# Designing a minibinder against a Caulobacter HTH iclR-type domain-containing protein

The target is an HTH iclR-type domain-containing protein from Caulobacter, possibly just one domain of it.

Target sequence: MSAEEILLSDNSQVEVAARLGGEFFIRGVEIVARAHGNDLLKGIIFTAIAVANSEAVPVLASERERRPVSVMSIAGSIGIPYETTRRYVNLLVDEGLCTRMGRRGVVITEAALMRPAMLAAGLETYTSFNRLVAALRRAQYAGLSST

Starting binder sequence: GRKEEEEEELEEIAEELVAFVEELFSVEEEVMDAIDEIEDDDDDGDGDDEDSEKKILRILIDLYFYVVKAILKMAKLLLKLFRLIREMEDEEES

Predicted structure:
């Protein structure tokens, strides 16, 4: 069965995944923004730093050394102008959410990970993620339950 | 031809969506298993509640970063899909 046939059919698995994914996206945007003082761009930049610091880490990795990331690399990876990214990184450092590692760039701090707002974002994300997975299972997305 | 390229791109997007959903199922299972293991270890009665709580909190934070990456991946897939659908509709109108 071609992907075109799947996408053109009513109640196609791809259409359901796209719709549920879109709802999940909107909810995720709200969670990220709320975690960072209702500043979505700040939350995106913080997350891009955290992800770059933990690159190649499995989903549930225990402890890993953080690799610094440069402002230039962050700006390039998310497609945001360098000067905007630099200003936000300066704000994050001033707030103690990131630390400069000389010319190698920045890393997120342990204090940032353990903030009440970050812990709340983690719980909200867990709830939103479980709801998405449950909804996808009810829609029988990934291979149709034939039981 | 251009129509064949669009059909191939559509198949690729559909395959990525399916793979993404399968990844979500796997991650949810891994998270639940990891939490269950921590709670089982805590039941031995000599547990340090602070250690178990810190381990669970770390799992939730790791899940948060995973989910934000997944949101970005989903947004990219949806944008590719909407762009392709719009191009296909424009070709039919012309």
């Amino acid at each position: 069965m071609s992907a075109e046939e799947i996408l053109l059919s009513d109640n196609s698995q791809v259409e359901v995944a796209a719709r549920l994914g879109g709802e999940f996206f909107i909810r995720g945007v709200e969670i990220v923004a709320r975690a960072h003082g209702n500043d979505l761009l700040k939350g995106i930049i913080f997350t891009a730093i955290a992800v770059a610091n933990s690159e190649a880490v499995p989903v549930l990795a225990s402890e890993r050394e953080r690799r610094p990331v440069s402002v230039m690399s962050i700006a390039g990876s998310i497609g945001i102008p360098y000067e905007t990214t630099r200003r936000y990184v300066n704000l994050l450092v001033d707030e103690g959410l990131c630390t400069r590692m000389g010319r190698r760039g920045v890393v997120i701090t342990e204090a940032a990970l353990m903030r009440p707002a970050m812990l709340a974002a983690g719980l909200e994300t867990y709830t939103s993620f479980n709801r998405l997975v449950a909804a996808l299972r009810r829609a029988q997305y990934a291979g149709l339950s034939s039981t | 031809g251009r129509k064949e390229e669009e059909e191939e791109e559509l198949e690729e997007i559909a395959e990525e969506l399916v793979a993404f959903v399968e990844e979500l199922f796997s991650v949810e299972e891994e998270v639940m298993d990891a939490i269950d293991e921590i709670e089982d270890d805590d039941d031995d009665g000599d547990g340090d509640d602070e250690d178990s709580e810190k381990k669970i909190l770390r799992i939730l934070i790791d899940l948060y970063f995973y989910v934000v990456k997944a949101i970005l991946k989903m947004a990219k897939l949806l944008l590719k899909l909407f762009r392709l659908i719009r191009e296909m509709e424009d070709e039919e109108e012309s």

Every structure and outcome here comes from computation, and none is measured in an assay.

## Tyr64 and the surrounding helical face

The first design changes glutamate 11 to glutamine, valine 21 to isoleucine and tyrosine 64 to glycine. Relative to the reference, the best design so far and for now the starting sequence, these mutations weaken the predicted association. In the reference, the binder's first helix sets Glu11 against target Ala3, and Val21 against target Leu136 and Tyr141. On its second helix, Tyr64 lies among target Val32, Met118, Ala121 and Thr125. The mutant cannot be placed reliably on the target, so its contacts are unknown. Glycine removes the ring and tends to loosen helices, making it a plausible cause, though it is not tested alone.

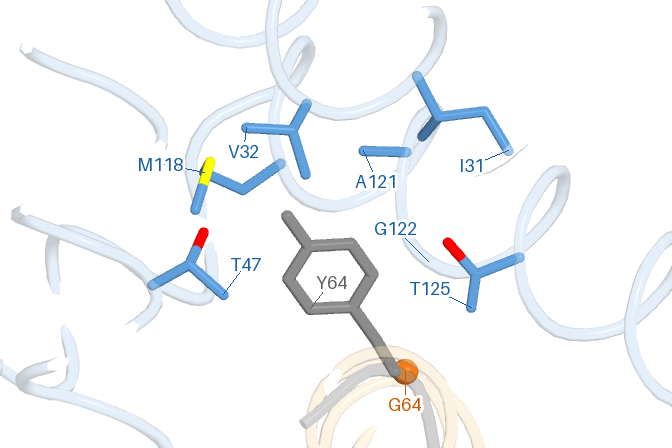
Tyrosine 64 to glycine near target Val32, Met118, Ala121 and Thr125, with the old side chain in gray, the new in orange and target residues in blue. In every panel, a dashed line is a polar contact in that particular model; the description keeps to bonds found in a majority of the models.

When isoleucine 59 to valine, aspartate 62 to glycine and tyrosine 64 to alanine are applied, predicted binding weakens. Binder Ile59 and Asp62 only graze the target around its Leu60, so they have little contact to lose, although a glycine could unsettle their helix. No dependable pose emerges. Alanine suits helices well, which hints that the missing bulk of binder Tyr64 matters.

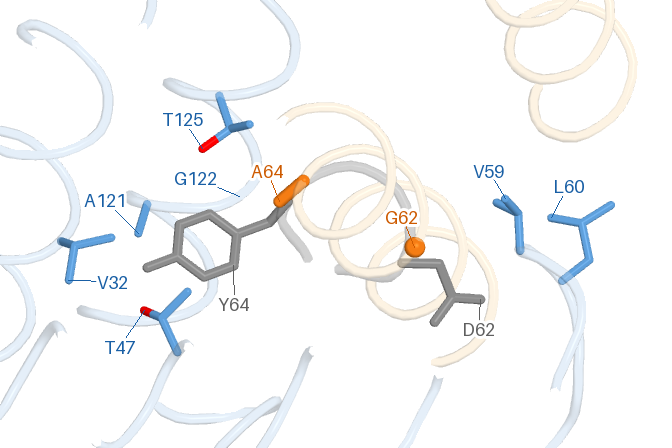
Tyrosine 64 to alanine and aspartate 62 to glycine, with target Val32, Val59, Leu60, Ala121 and Thr125.

Per the model, binding after phenylalanine 25 to leucine, glutamate 28 to leucine and tyrosine 64 to asparagine moves downward. In the reference, binder Phe25 covers target Val133, Leu136, Arg137 and Ala142, while Glu28 rests against target Phe129 and Val133 and forms a salt bridge with Arg137. Leucine cannot make that bridge, and asparagine is a short, polar substitute for a ring in largely nonpolar surroundings. With the mutant's placement uncertain, these effects cannot be separated.

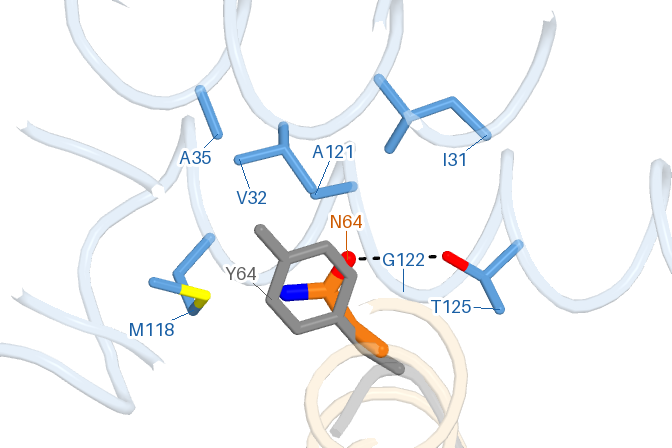
Tyrosine 64 to asparagine, with target Ile31, Val32, Met118, Ala121 and Thr125.

## Side chains along both helices

The next design changes leucine 10 to isoleucine, valine 31 to proline and leucine 57 to lysine. Relative to the reference, it greatly weakens the predicted association. The original binder residues make nonpolar contacts with target Leu7, Leu60 and Leu119, respectively, and the mutant has no reliable pose. Proline probably disrupts the first helix, since it cannot donate a backbone hydrogen bond, and lysine brings a charge to a greasy contact.

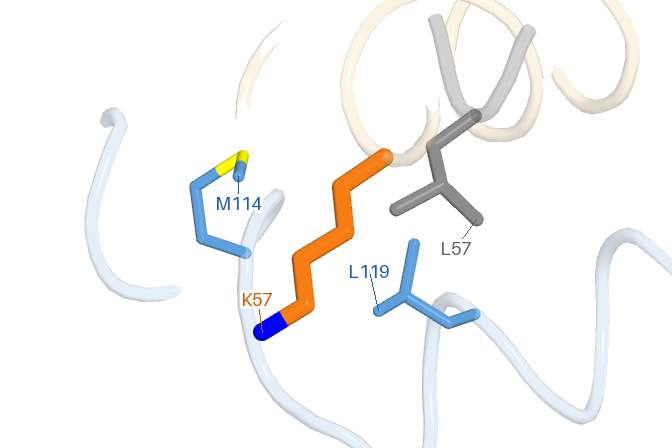
Leucine 57 to lysine, with target Met114 and Leu119.

When leucine 10 to methionine, glutamate 28 to aspartate and leucine 63 to phenylalanine are applied, the hold on the target is expected to weaken. Again the arrangement of the complex is uncertain. Aspartate keeps the charge of binder Glu28 but has less reach toward target Arg137. Phenylalanine may crowd the spot where binder Leu63 meets target Tyr126 and Phe129, and methionine alters the contact with target Leu7. Even conservative substitutions can be costly in combination.

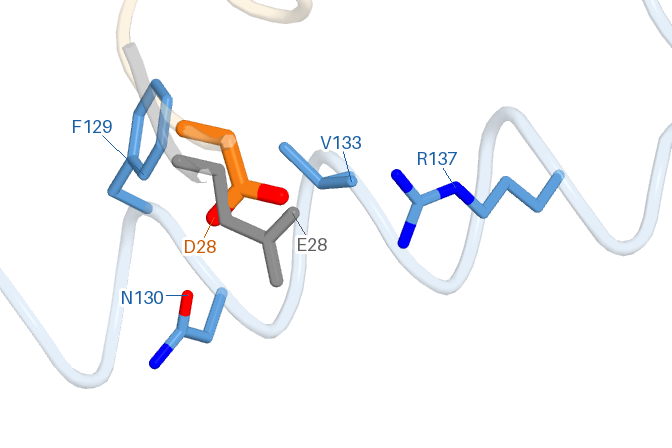
Glutamate 28 to aspartate, with target Phe129, Asn130, Val133 and Arg137.

Per the model, binding after glutamate 11 to glutamine, valine 21 to leucine and phenylalanine 65 to isoleucine falls below the reference. Binder Phe65 spans a hydrophobic patch of target Phe46, Ala50, Ile108 and Leu113. Branched isoleucine might fit it poorly, or leucine might crowd target Leu136 and Tyr141, but there is no trustworthy pose to decide between them.

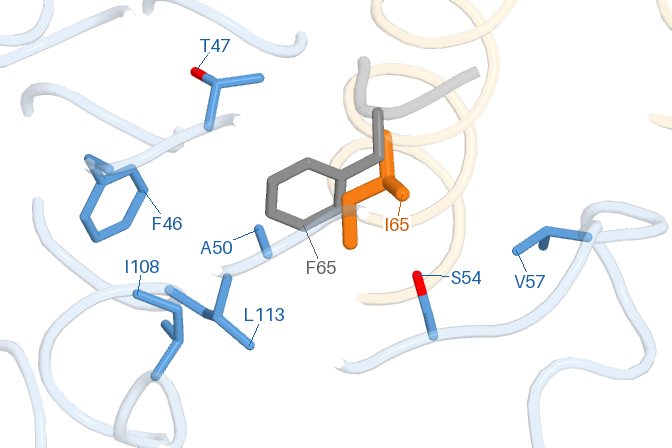
Phenylalanine 65 to isoleucine, with target Phe46, Ala50, Ile108 and Leu113.

## Around target Tyr126 and Phe129

The next mutations are glutamate 28 to serine, leucine 60 to methionine and leucine 78 to tyrosine. Relative to the reference, they greatly strengthen the predicted association. Binder Ser28 gives up the salt bridge but still touches target Phe129 and Val133. Met60 keeps the leucine's contacts with target Leu123 and Tyr126 and adds Gly122. Where Leu78 simply leaned against target Ala18, Tyr78 hydrogen bonds to that residue's backbone. Elsewhere, binder Ile35 and Leu72 reach target Tyr126 and Ile44, while binder Leu10 leaves target Leu7.

No single mutation can take the credit, but the salt bridge is evidently dispensable in this combination. This design becomes the reference, with all three mutations.

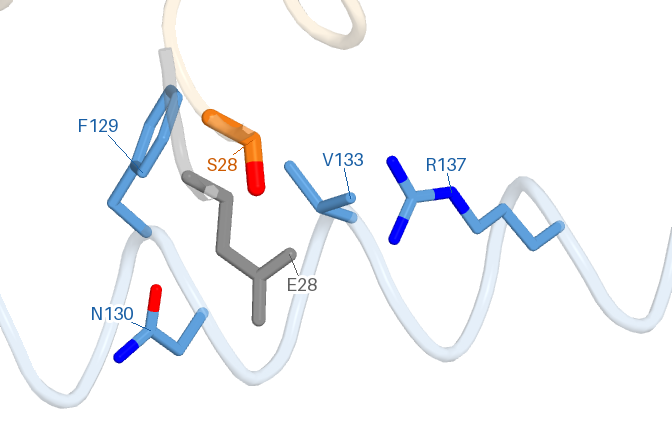
Glutamate 28 to serine, with target Phe129, Asn130, Val133 and Arg137.

When glutamate 11 to valine, glutamate 15 to methionine and leucine 63 to isoleucine are applied, predicted binding weakens. Neither glutamate has a steady target contact in the reference. Binder Val11 now reaches target Ala3 and Ile6, and other contacts appear along the first helix, though Met15 finds no partner. Binder Ile63 keeps target Tyr126 but loses Phe129. That loss may outweigh the peripheral gains, suggesting that leucine's shape suits this aromatic pair.

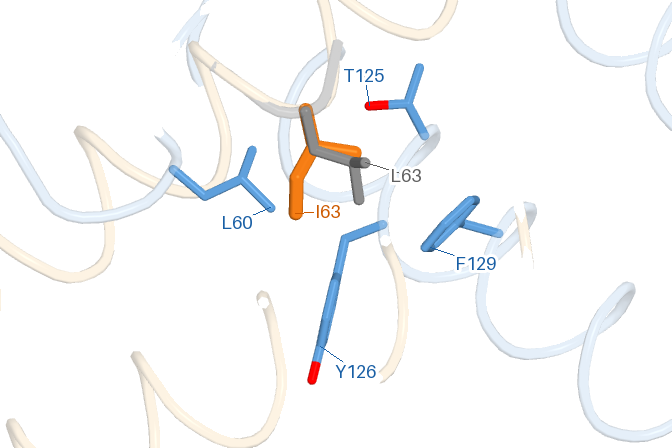
Leucine 63 to isoleucine, with target Thr125, Tyr126 and Phe129.

Per the model, binding after serine 28 to methionine alone moves downward. Binder Met28 adds target Tyr126 and Asn130 to the serine's contacts with Phe129 and Val133. The neighbors rearrange too: binder Tyr66 and Val67 engage target Phe129 as binder Val27 loses it. The longer contact list does not explain the decline. A small side chain here may simply let the helices settle better, and Ser28 stays.

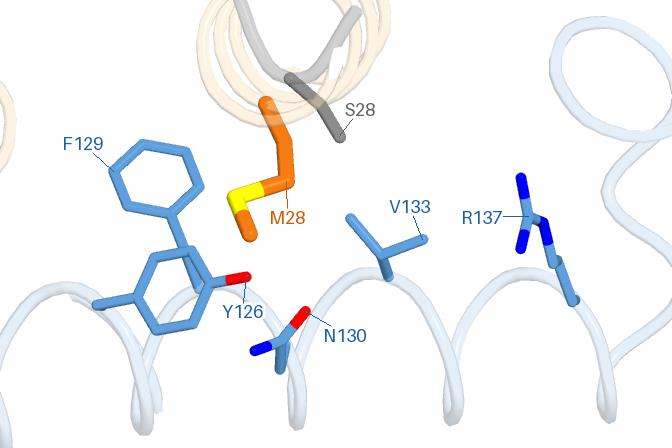
Serine 28 to methionine, with target Tyr126, Phe129, Asn130, Val133 and Arg137.

## The aromatic side chains and their neighbors

The next design changes arginine 58 to glutamate, tyrosine 64 to tryptophan and phenylalanine 65 to tyrosine. Relative to the reference, it sharply weakens the predicted association, and no credible pose remains. Binder Arg58 lies close to target Arg66, so reversing its charge looks helpful on paper. However, tryptophan may be too large for the Tyr64 site beside target Ile31, Val32 and Met118, and Tyr65 brings a hydroxyl to the mostly nonpolar patch around target Phe46 and Leu113. Any benefit of the charge reversal is hidden.

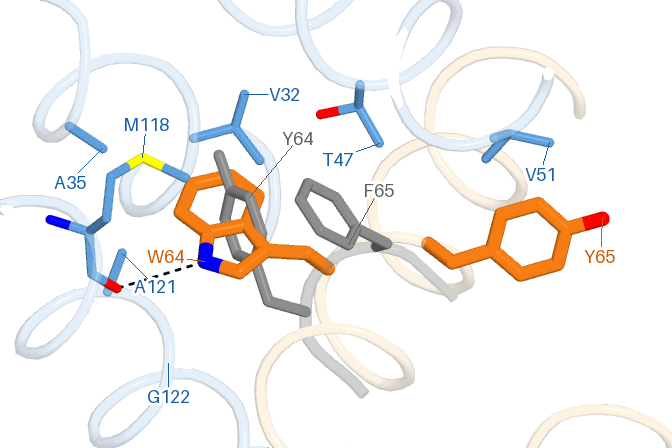
Tyrosine 64 to tryptophan and phenylalanine 65 to tyrosine, with target Val32, Thr47, Val51, Met118 and Ala121.

When phenylalanine 25 to leucine is applied alone, binding to the target is expected to strengthen. The binder's ring touches target Val133, Leu136 and Arg137, whereas the leucine lies against Leu136 and Tyr141. Further along the helix, binder Leu10, Leu17 and Val18 pick up target Ile6, Ala18 and Val14, although some other contacts lapse, including the close approach of the two arginines. The smaller side chain may let the whole first helix seat better.

Leu25 joins the reference. It also appeared in the weaker design carrying Asn64, which shows how companions or background can mask a useful mutation.

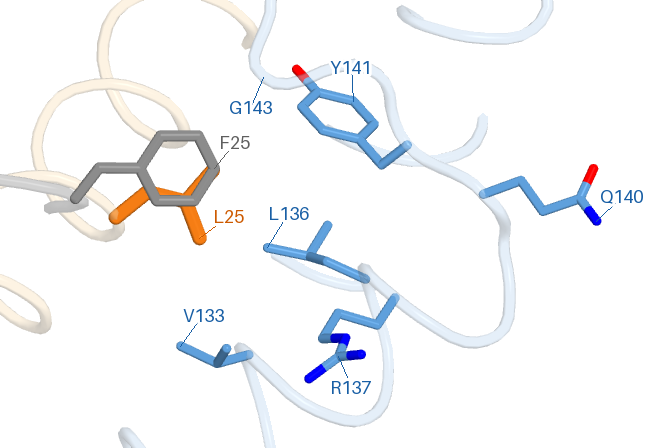
Phenylalanine 25 to leucine, with target Val133, Leu136, Arg137 and Tyr141.

Per the model, binding after glutamate 11 to glutamine, lysine 54 to arginine and valine 67 to glutamine moves upward. Binder positions 11 and 54 have no lasting target contact before or after. Binder Gln67 keeps the valine's contacts with target Phe24, Thr125 and Phe129 and adds a hydrogen bond to Thr125. Binder Met74 also gains target Phe24, while Val21 loses target Tyr141. Gln67 is the likeliest contributor, since it gives the threonine a polar partner without sacrificing packing, but it is not isolated. All three mutations enter the reference.

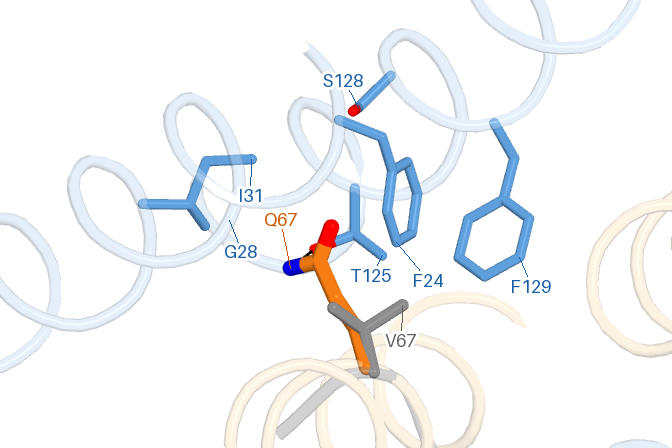
Valine 67 to glutamine, with target Phe24, Thr125 and Phe129.

The next design changes only tyrosine 64 to glutamine. Relative to the reference, this greatly weakens the predicted association. Binder Tyr64 here touches target Ile31, Val32, Met118 and Ala121 and hydrogen bonds to His36. Glutamine retains only Met118 and Ala121. The site appears to need both the ring's surface and the hydroxyl's reach, which fits the poor showing of the designs with glycine, alanine, asparagine or tryptophan there.

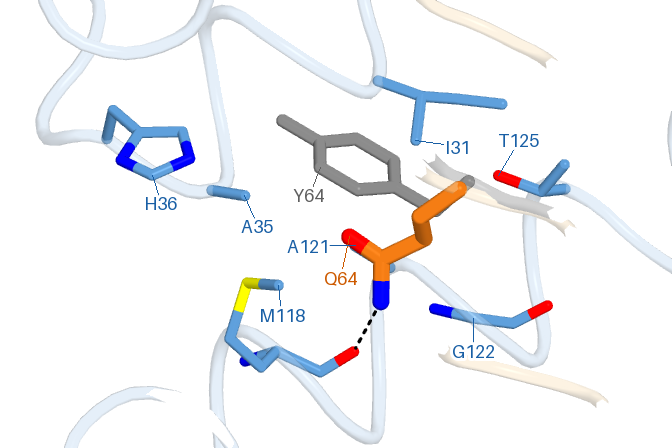
Tyrosine 64 to glutamine, with target Ile31, His36, Met118 and Ala121.

## Nonpolar contacts on the second helix

When methionine 60 to leucine, phenylalanine 65 to leucine and alanine 75 to glycine are applied, predicted binding persists about unchanged. Binder Leu60 touches target Gly122, Leu123 and Tyr126 just as methionine does, suggesting that Met60 is not essential to the earlier gain. Binder Leu65 keeps target Thr47 and Ala50 but loses Phe46 and Leu113, and Gly75 only brushes target Phe25, on which the alanine rests. These losses seem tolerable, and the reference stays as it is.

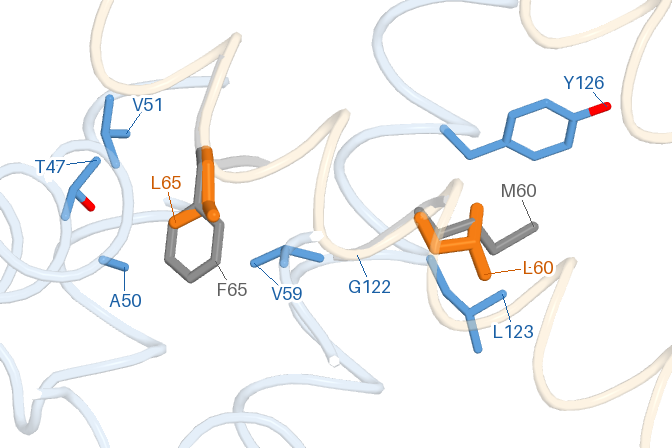
Phenylalanine 65 to leucine and methionine 60 to leucine, with target Thr47, Ala50, Gly122, Leu123 and Tyr126.

Per the model, binding after leucine 57 to isoleucine, isoleucine 61 to valine and leucine 72 to isoleucine moves neither clearly up nor down. Binder Ile57 grazes target Leu119, where the leucine now has no steady contact. Binder Val61 and Ile72 preserve the contacts with target Met118 and Ile44. These positions seem to accept similar aliphatic shapes, and the mutations are not kept.

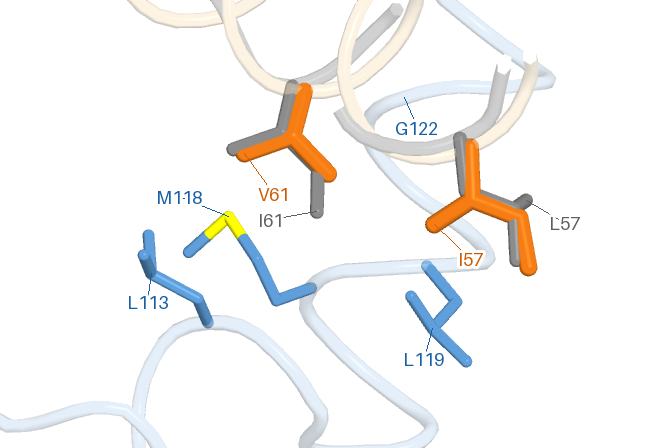
Isoleucine 61 to valine and leucine 57 to isoleucine, with target Leu113, Met118 and Leu119.

## What the predictions favor

The best design carries Gln11, Leu25, Ser28, Arg54, Met60, Gln67 and Tyr78. It is predicted to bind far better than the start, with a confidently modelled interface.

Final binder sequence: GRKEEEEEELQEIAEELVAFVEELLSVSEEVMDAIDEIEDDDDDGDGDDEDSERKILRIMIDLYFYQVKAILKMAKLYLKLFRLIREMEDEEES

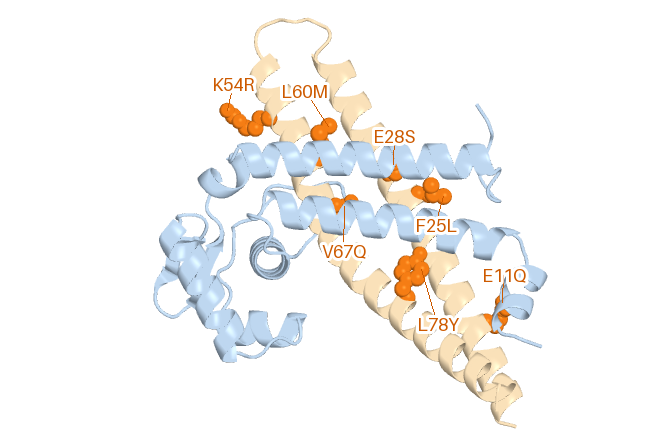
The final complex, with the target in pale blue, the binder in pale orange and the side chains that differ from the start as orange spheres.

The predictions favor two helices presenting a mostly hydrophobic face. The clearest requirement is tyrosine at binder position 64, set against target Ile31, Val32 and Met118 and bonded to His36. Leucine is preferred to phenylalanine at binder position 25, beside target Leu136 and Tyr141, and serine to methionine at 28, beside target Phe129. Binder Gln67, bonded to target Thr125, and Tyr78, bonded to the backbone of target Ala18 and Gly22, look favorable, although each arrives with other mutations.

Binder Leu63 appears well matched to target Tyr126 and Phe129. There is more latitude at binder position 60 (methionine or leucine), at 65 (phenylalanine or leucine) and among similar aliphatic residues at 57, 61 and 72. The predictions argue against replacing Tyr64 or putting methionine at 28 and, less directly, against proline within the first helix. They also warn against judging a mutation by the contacts it adds: the fit and chemistry of those contacts appear to matter more than their number.